The starting design is an 86-residue minibinder that lays two of its strands along the target, a peptidase A2 domain-containing protein from Solanum, while its loops reach over to a neighbouring surface. Nothing here is measured in a laboratory: every structure and every outcome is a computed prediction.

Target sequence, possibly one domain of the full protein: MINQVVRGHRISFGDEELPFEGRMHNKALHVTLMCRDKIINRVLIDDGSDLNICPLSTLRQLKFDLGKLQQNQVNVRAFDGVQRDTLGAVNLDVQIGPAEFKVEFQVLDINTSYNLLLGRPFIHMAGAVPSTLHQLMKFVWKDQELVIYVEGSHSNGYAPIIDNISRGCDFYTVELVNATGDDLASPPMHTYAR

Starting binder sequence: MLKQQIKNADGDVPIEIDLDEFFDLDLDEDTTYKETFTYYNEETGDTLRVDVYAAIDNNDPNITTLLIHFYLNGRYMGSRLKSRKN

A model of the two together, with the target as the first chain:
Amino acid sequence: MINQVVRGHRISFGDEELPFEGRMHNKALHVTLMCRDKIINRVLIDDGSDLNICPLSTLRQLKFDLGKLQQNQVNVRAFDGVQRDTLGAVNLDVQIGPAEFKVEFQVLDINTSYNLLLGRPFIHMAGAVPSTLHQLMKFVWKDQELVIYVEGSHSNGYAPIIDNISRGCDFYTVELVNATGDDLASPPMHTYAR
Amino acid sequence: MLKQQIKNADGDVPIEIDLDEFFDLDLDEDTTYKETFTYYNEETGDTLRVDVYAAIDNNDPNITTLLIHFYLNGRYMGSRLKSRKN
Repeated sequence: MINQVVRGHRISFGDEELPFEGRMHNKALHVTLMCRDKIINRVLIDDGSDLNICPLSTLRQLKFDLGKLQQNQVNVRAFDGVQRDTLGAVNLDVQIGPAEFKVEFQVLDINTSYNLLLGRPFIHMAGAVPSTLHQLMKFVWKDQELVIYVEGSHSNGYAPIIDNISRGCDFYTVELVNATGDDLASPPMHTYAR
Repeated sequence: MLKQQIKNADGDVPIEIDLDEFFDLDLDEDTTYKETFTYYNEETGDTLRVDVYAAIDNNDPNITTLLIHFYLNGRYMGSRLKSRKN
């Protein structure tokens, strides 16, 4: 049941949006974004965090001048309870699809599996609704509902098309088809309807 | 080869972009390659723009990642990601 063309957009999740594992997974929610003209994968969406975190290694990959870090006295408590000092803060412009956000990150010299962590400051600023169960994140941008998928969770690593559902309105459907002729033809091709 | 189709009220008009050309690029870790394709449908007046970004993965230098953005008449229609080990 989806409210179409309704003021005050409603964000909802259906069983048809579950990843190919269905409910049988424990995966964290990782997305891909662009920052400083770099594609940054393994960006952790963590609504349990009250900070956005940029590991020092990521900042070096971005070729950021470390002398320009904004020095602060912020202490960060890791999941293990250990308190760490930050190296400072940085404001970075990140692009998720068409949307651009100015995000403040605390910079830590840590060795972690993620390249960036987007916590509640980002999630709330964007009005985003993440779902680890569905392996996707939704937010409204310029009256469009954007659906951000984890790479490989619902297709062969392709992000889905944003649909504007209106009665009697034809959609332009953009479908990516693997032309190699192998058995990797995506099962979600049926969801794009021809 | 990645094939891209545009569907209008009267049917599909397939547009093909060969992603293998991007995966075969000799990129270094500091380069993001970008190419833009524009397709015009004379029957509808629609313009599709496709931006393809190619870069070496942040964590594995043997992996190339493509990020692809689609725009129809300037309106964002979606993005795609594809990774391949070289």

The binder's first strand pairs, backbone to backbone, with target Thr173, Glu175 and Val177. Its sixth strand, including Tyr76 through Lys82, runs beside the target stretch from Gly157 to Ile162. Binder Leu67 rests on target Met34 and Ile39, and the binder loop from Asp57 to Asn59 makes hydrogen bonds around target Asn41. Each mutant is compared with its parent, the best design up to that point.

The first mutant combines L2S and L81F. In the parent, Leu2 lies against target Leu176, while Leu81 touches target Thr32 and shares a backbone hydrogen bond with target Gly157. Predicted binding is about the same. Ser2 only grazes the target, and Phe81 gives up the backbone bond but contacts target Thr32 and Glu151. Neither leucine seems essential, although without a gain the starting design remains the parent.

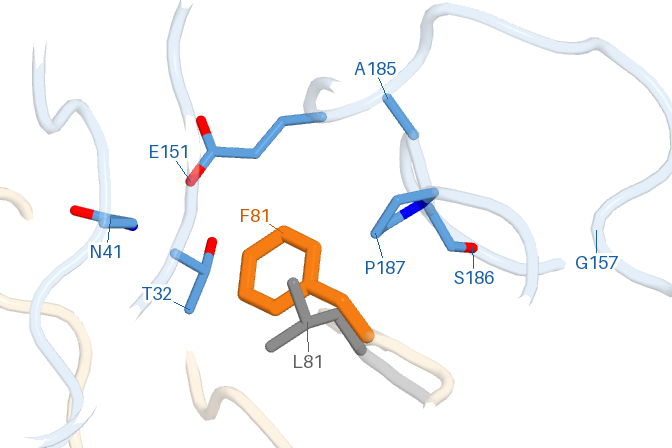
L81F near target Thr32, Glu151 and Gly157, with the old side chain in gray, the new one in orange and target residues in blue. Throughout, dashed lines are the polar contacts of just the one model drawn; only those that persist from model to model count as bonds in the text.

Y76Q replaces a tyrosine that sits against target Gly97, Pro98 and Leu146 and whose backbone hydrogen-bonds to target Gln144. The substitution is predicted to be harmful. Of those partners Gln76 keeps only Pro98, and the binder shifts. A flexible, polar side chain probably covers this nonpolar patch less well than a flat aromatic ring.

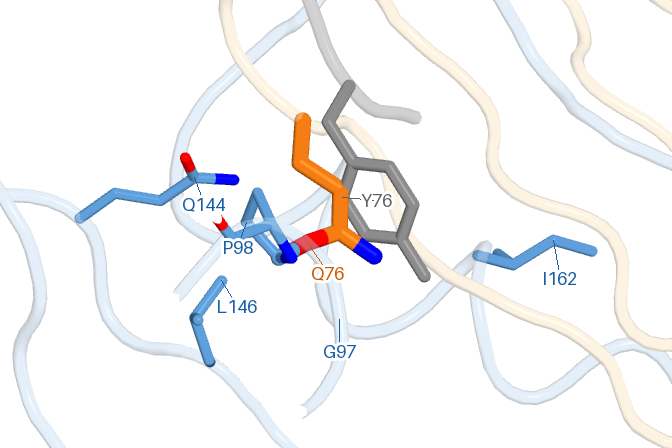
Y76Q beside target Gly97, Pro98, Gln144 and Leu146.

N59R and S79N come together. Binder Asn59 hydrogen-bonds to target Asn115, and Ser79 just brushes target Ala159 and Pro160. The pair leaves predicted binding essentially unchanged. In a shifted pose, Arg59 adds hydrogen bonds to the target backbone from Thr112 to Tyr114, while Asn79 makes little contact. The new bonds may be offset by contacts lost elsewhere and by repulsion from nearby target Arg42.

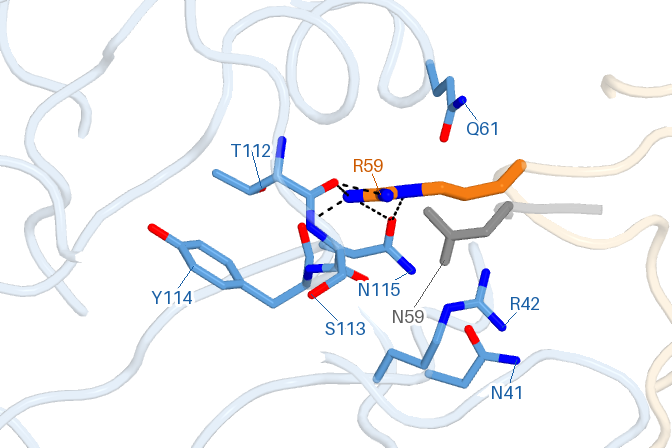
N59R among target Arg42, Thr112, Ser113, Tyr114 and Asn115.

The next mutant carries T32K and L81H. The binder's Thr32 hydrogen-bonds to the backbone of target Asp37, and Leu81 meets the target's own Thr32 and Gly157. Predicted binding is weaker. Lys32 finds no lasting partner, His81 scarcely reaches the target, and the binder moves. The lost hydrogen bonds or the lost nonpolar contact could be responsible, and this mutant cannot separate the two substitutions.

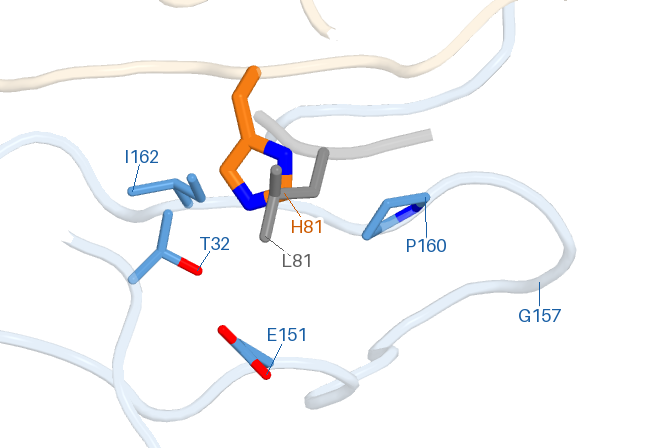
L81H with target Thr32, Gly157 and Pro160.

S79Y puts a large ring where the serine lightly touches target Ala159 and Pro160. It is predicted to be harmless, with no gain. Tyr79 hydrogen-bonds to the backbone of target Tyr149 and pairs with target Gly157. The binder repositions, losing first-strand backbone bonds while its Ile15 pairs with target Thr173 and Glu175, so one set of bonds may be standing in for another.

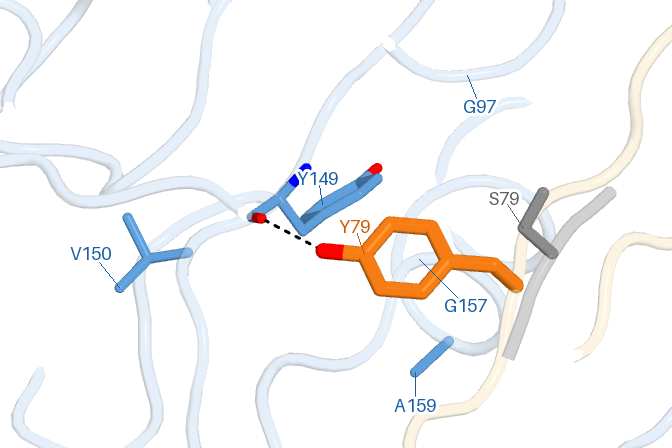
S79Y near target Tyr149, Gly157 and Ala159.

Q5N shortens a first-strand residue whose backbone pairs with target Glu175. Predicted binding holds about level. Asn5 has no stable contact, and in the altered pose binder Met1, Lys3 and Lys7 lose their backbone bonds to the target too. The contacts do not explain why this costs so little.

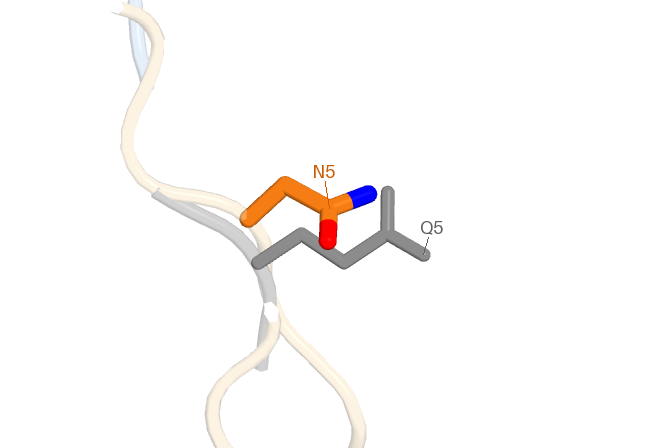
Q5N with the old binder laid onto the new pose and no target residue near enough to draw.

L67P changes the fifth-strand leucine that rests on target Met34 and Ile39. This mutant's predicted binding is weaker. Pro67 retains only target Ile39, and the binder settles differently, losing first-strand pairing. Proline has no backbone amide hydrogen and fits poorly in strands, so it may distort the binder's sheet as well as cover less hydrophobic surface.

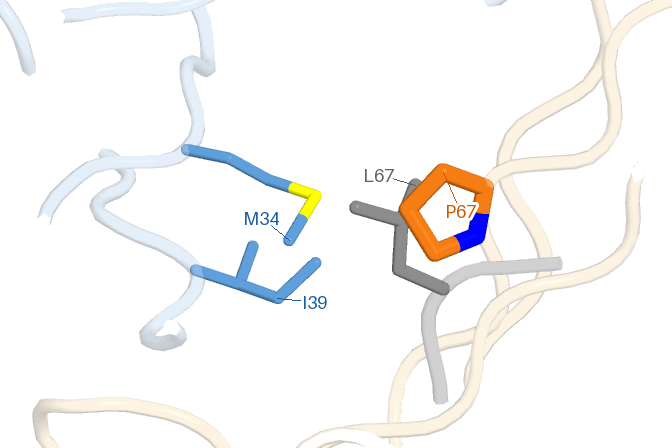
L67P facing target Met34 and Ile39.

K82L removes the charge from a sixth-strand position that leans on target Tyr158. Predicted binding is stronger, and this mutant becomes the parent. Leu82 contacts both Gly157 and Tyr158 of the target. Elsewhere, binder Leu48 reaches target Tyr172 and binder Thr65 reaches target Ile39, while binder Asn58 loosens its hold. Leucine may suit the aromatic neighbour better in this setting, though the distant adjustments could also contribute.

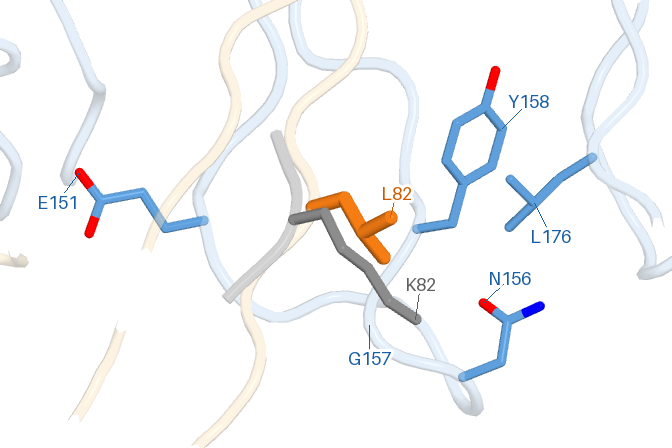
K82L alongside target Gly157, Tyr158 and Leu176.

S79W is made in this new parent, where Ser79 forms backbone hydrogen bonds with target Ile161 and Ile162 and nestles against the former. The prediction is that it is harmful. Trp79 lies against target Tyr149 instead, the backbone pairing is gone, and the binder is displaced. Asparagine and tyrosine are tolerated in the starting design, where the serine hardly engages, so bulk may become costly once there is close pairing to disrupt.

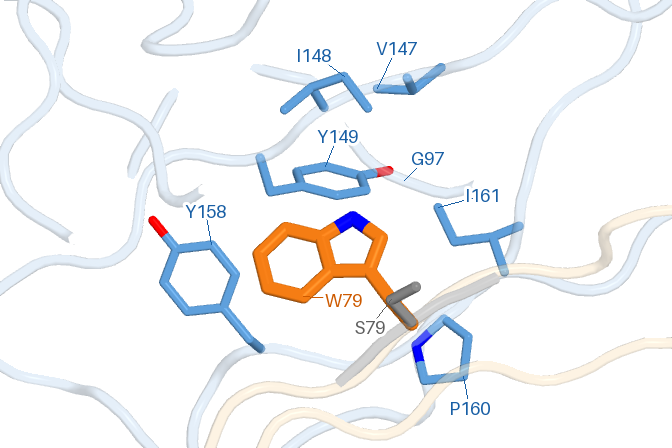
S79W with target Tyr149, Pro160 and Ile161.

Y76F removes the hydroxyl from a ring that now contacts target Gly97, Pro98, Leu146 and Ile162. This substitution is predicted to be helpful and is carried forward with K82L. Phe76 keeps all those partners and the backbone hydrogen bond to target Asn164, while binder Arg80 gains a bond to the backbone of target Ile162. Taken with Y76Q, this suggests that the patch favors the ring itself. A hydroxyl is costly to take out of water unless it finds a partner.

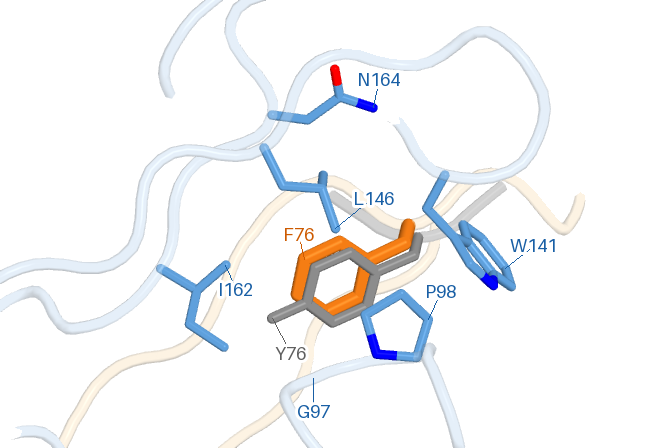
Y76F against target Gly97, Pro98, Leu146 and Ile162.

Q5R is paired with P14V. In this parent, Gln5 only skims target Thr173 to Glu175, and Pro14 sits in a loop with no regular target contact. Together they make predicted binding weaker. Arg5 pairs with target Glu175 and touches target Val177, and Val14 stays unengaged. However, the binder shifts, parting Phe76 from target Gly97 and Ser79 from target Ile161. These sixth-strand losses may outweigh the local gain, but neither substitution can be blamed alone.

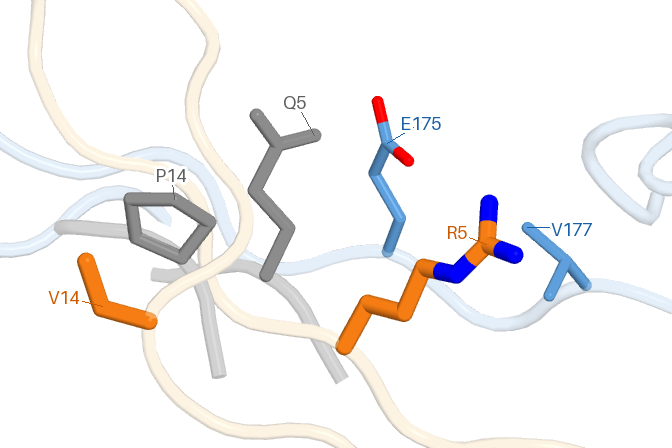
Q5R and P14V with target Glu175 and Val177, the old binder laid onto the new pose.

Another mutant combines N58F with L82K, which restores the starting lysine. Binder Asn58 makes only glancing contact with target Ile39 to Asn41, Gln61 and Asn115, and Leu82 rests on target Tyr158 and Leu176. Predicted binding is stronger, so both substitutions pass into the parent. Phe58 settles among target Lys38, Ile40, Thr58, Gln61, Leu62 and Asn115, with a backbone hydrogen bond to that glutamine, while Lys82 touches target Gly157 and Tyr158. A ring filling this partly hydrophobic site is a plausible cause, especially as lysine trails leucine in the earlier comparison at position 82, but N58F is not tested alone.

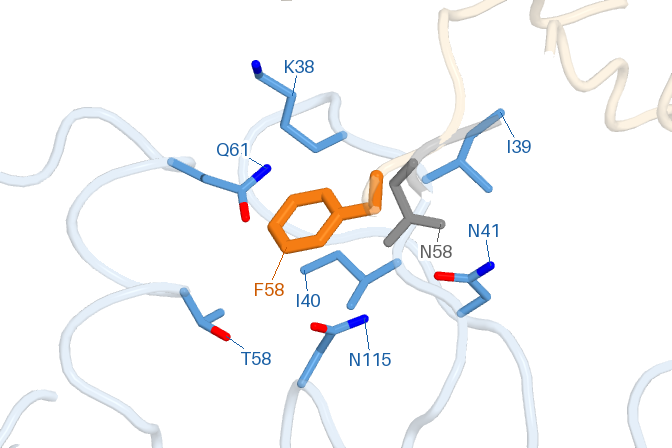
N58F among target Lys38, Ile40, Thr58, Gln61 and Asn115.

L19K and E29N alter a helix residue that touches target Tyr158 and a loop residue whose backbone bonds to target Lys38. The pair is predicted to be harmless but no better, and is not kept. As the binder shifts, Lys19 meets target Leu176 and Val177, perhaps making up for the lost contact. Asn29 preserves the bond to target Lys38, as is reasonable for one made by the main chain.

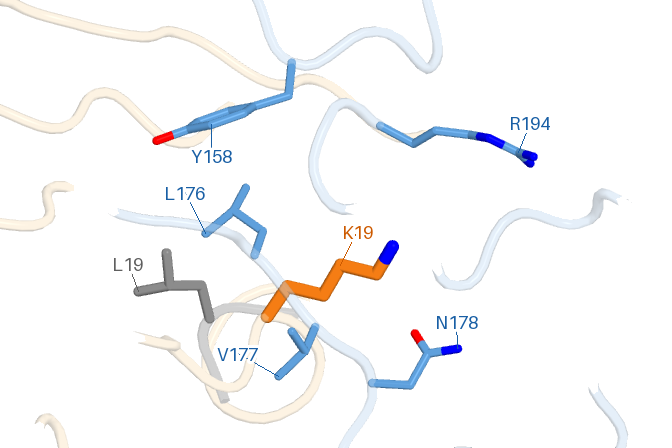
L19K near target Tyr158, Leu176 and Val177.

A9Q enlarges a loop residue that lies against target Phe171 and pairs with its backbone. There is no appreciable change in predicted binding. Gln9 has no persistent contact and the pose moves, which suggests that the alanine's contact contributes little.

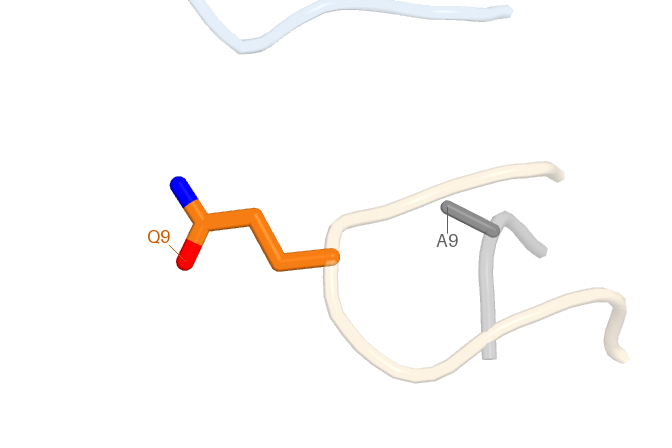
A9Q with the old binder superimposed on the new pose and no target residue within drawing range.

R75M and G78K both fall in the sixth strand. Binder Arg75 hydrogen-bonds to target Gln144 and touches target Cys169, while Gly78 is only just in reach of target Ile162 and Asp163. Predicted binding stays much the same, and the parent stands. Met75 rests against target Gln144 without the hydrogen bond, and Lys78 reaches target Val174. Gains and losses, here and elsewhere, appear to balance.

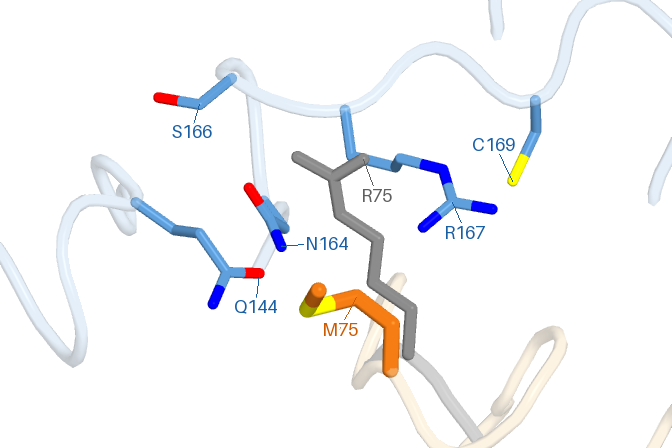
R75M beside target Gln144, Asn164 and Cys169.

D57G removes a loop side chain that hydrogen-bonds to target Asn41. It is predicted to be harmless, with no advantage over the parent. Gly57 loses touch with the target, and binder Phe58 gives up its backbone bond to target Gln61, which binder Asn59 now contacts. These hydrogen bonds may be worth little because water can replace them.

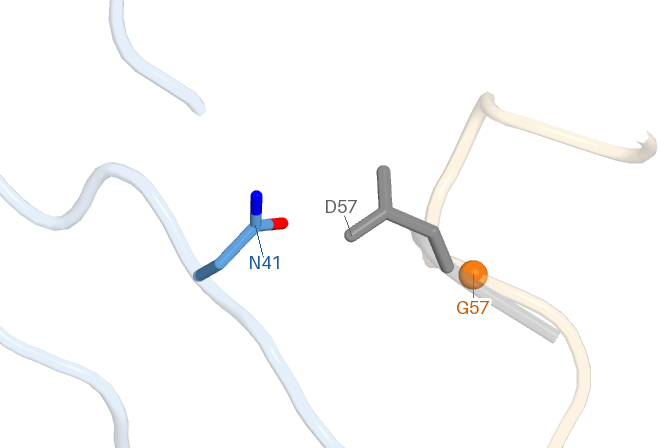
D57G next to target Asn41.

The best design overall is the mutant made with N58F and L82K, and its predicted binding is far stronger than that of the starting design, with a confidently modelled interface. Because position 82 returns to lysine, it differs from the start only by N58F and Y76F.

Final binder sequence: MLKQQIKNADGDVPIEIDLDEFFDLDLDEDTTYKETFTYYNEETGDTLRVDVYAAIDFNDPNITTLLIHFYLNGRFMGSRLKSRKN

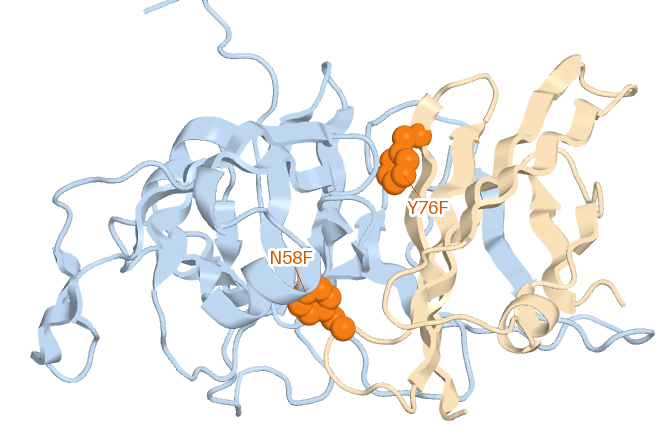
The whole final complex, with the target in pale blue, the binder in pale orange and the side chains that differ from the start as orange spheres.

Against this target, the predictions favor nonpolar anchors supported by backbone pairing. Binder position 76 does best with phenylalanine over target Gly97, Pro98, Leu146 and Ile162, followed by tyrosine and then glutamine. Phenylalanine also appears to suit position 58, beside target Ile40 and Leu62, although that evidence comes from a double substitution. Position 67 favors a hydrophobic residue that fits a strand, such as leucine, over target Met34 and Ile39. At position 79, a small serine allows close pairing with target Ile161 and Ile162. Leucine at 82 is predicted to help as a single substitution, though the best design has lysine there.

The changes to avoid are glutamine at 76, proline at 67 and tryptophan at a closely paired 79, along with the combinations T32K with L81H and Q5R with P14V. Binder positions 2, 9, 19, 29, 57, 59, 75 and 78 accept the substitutions tried with little predicted effect, so they appear to offer more freedom than the anchors do.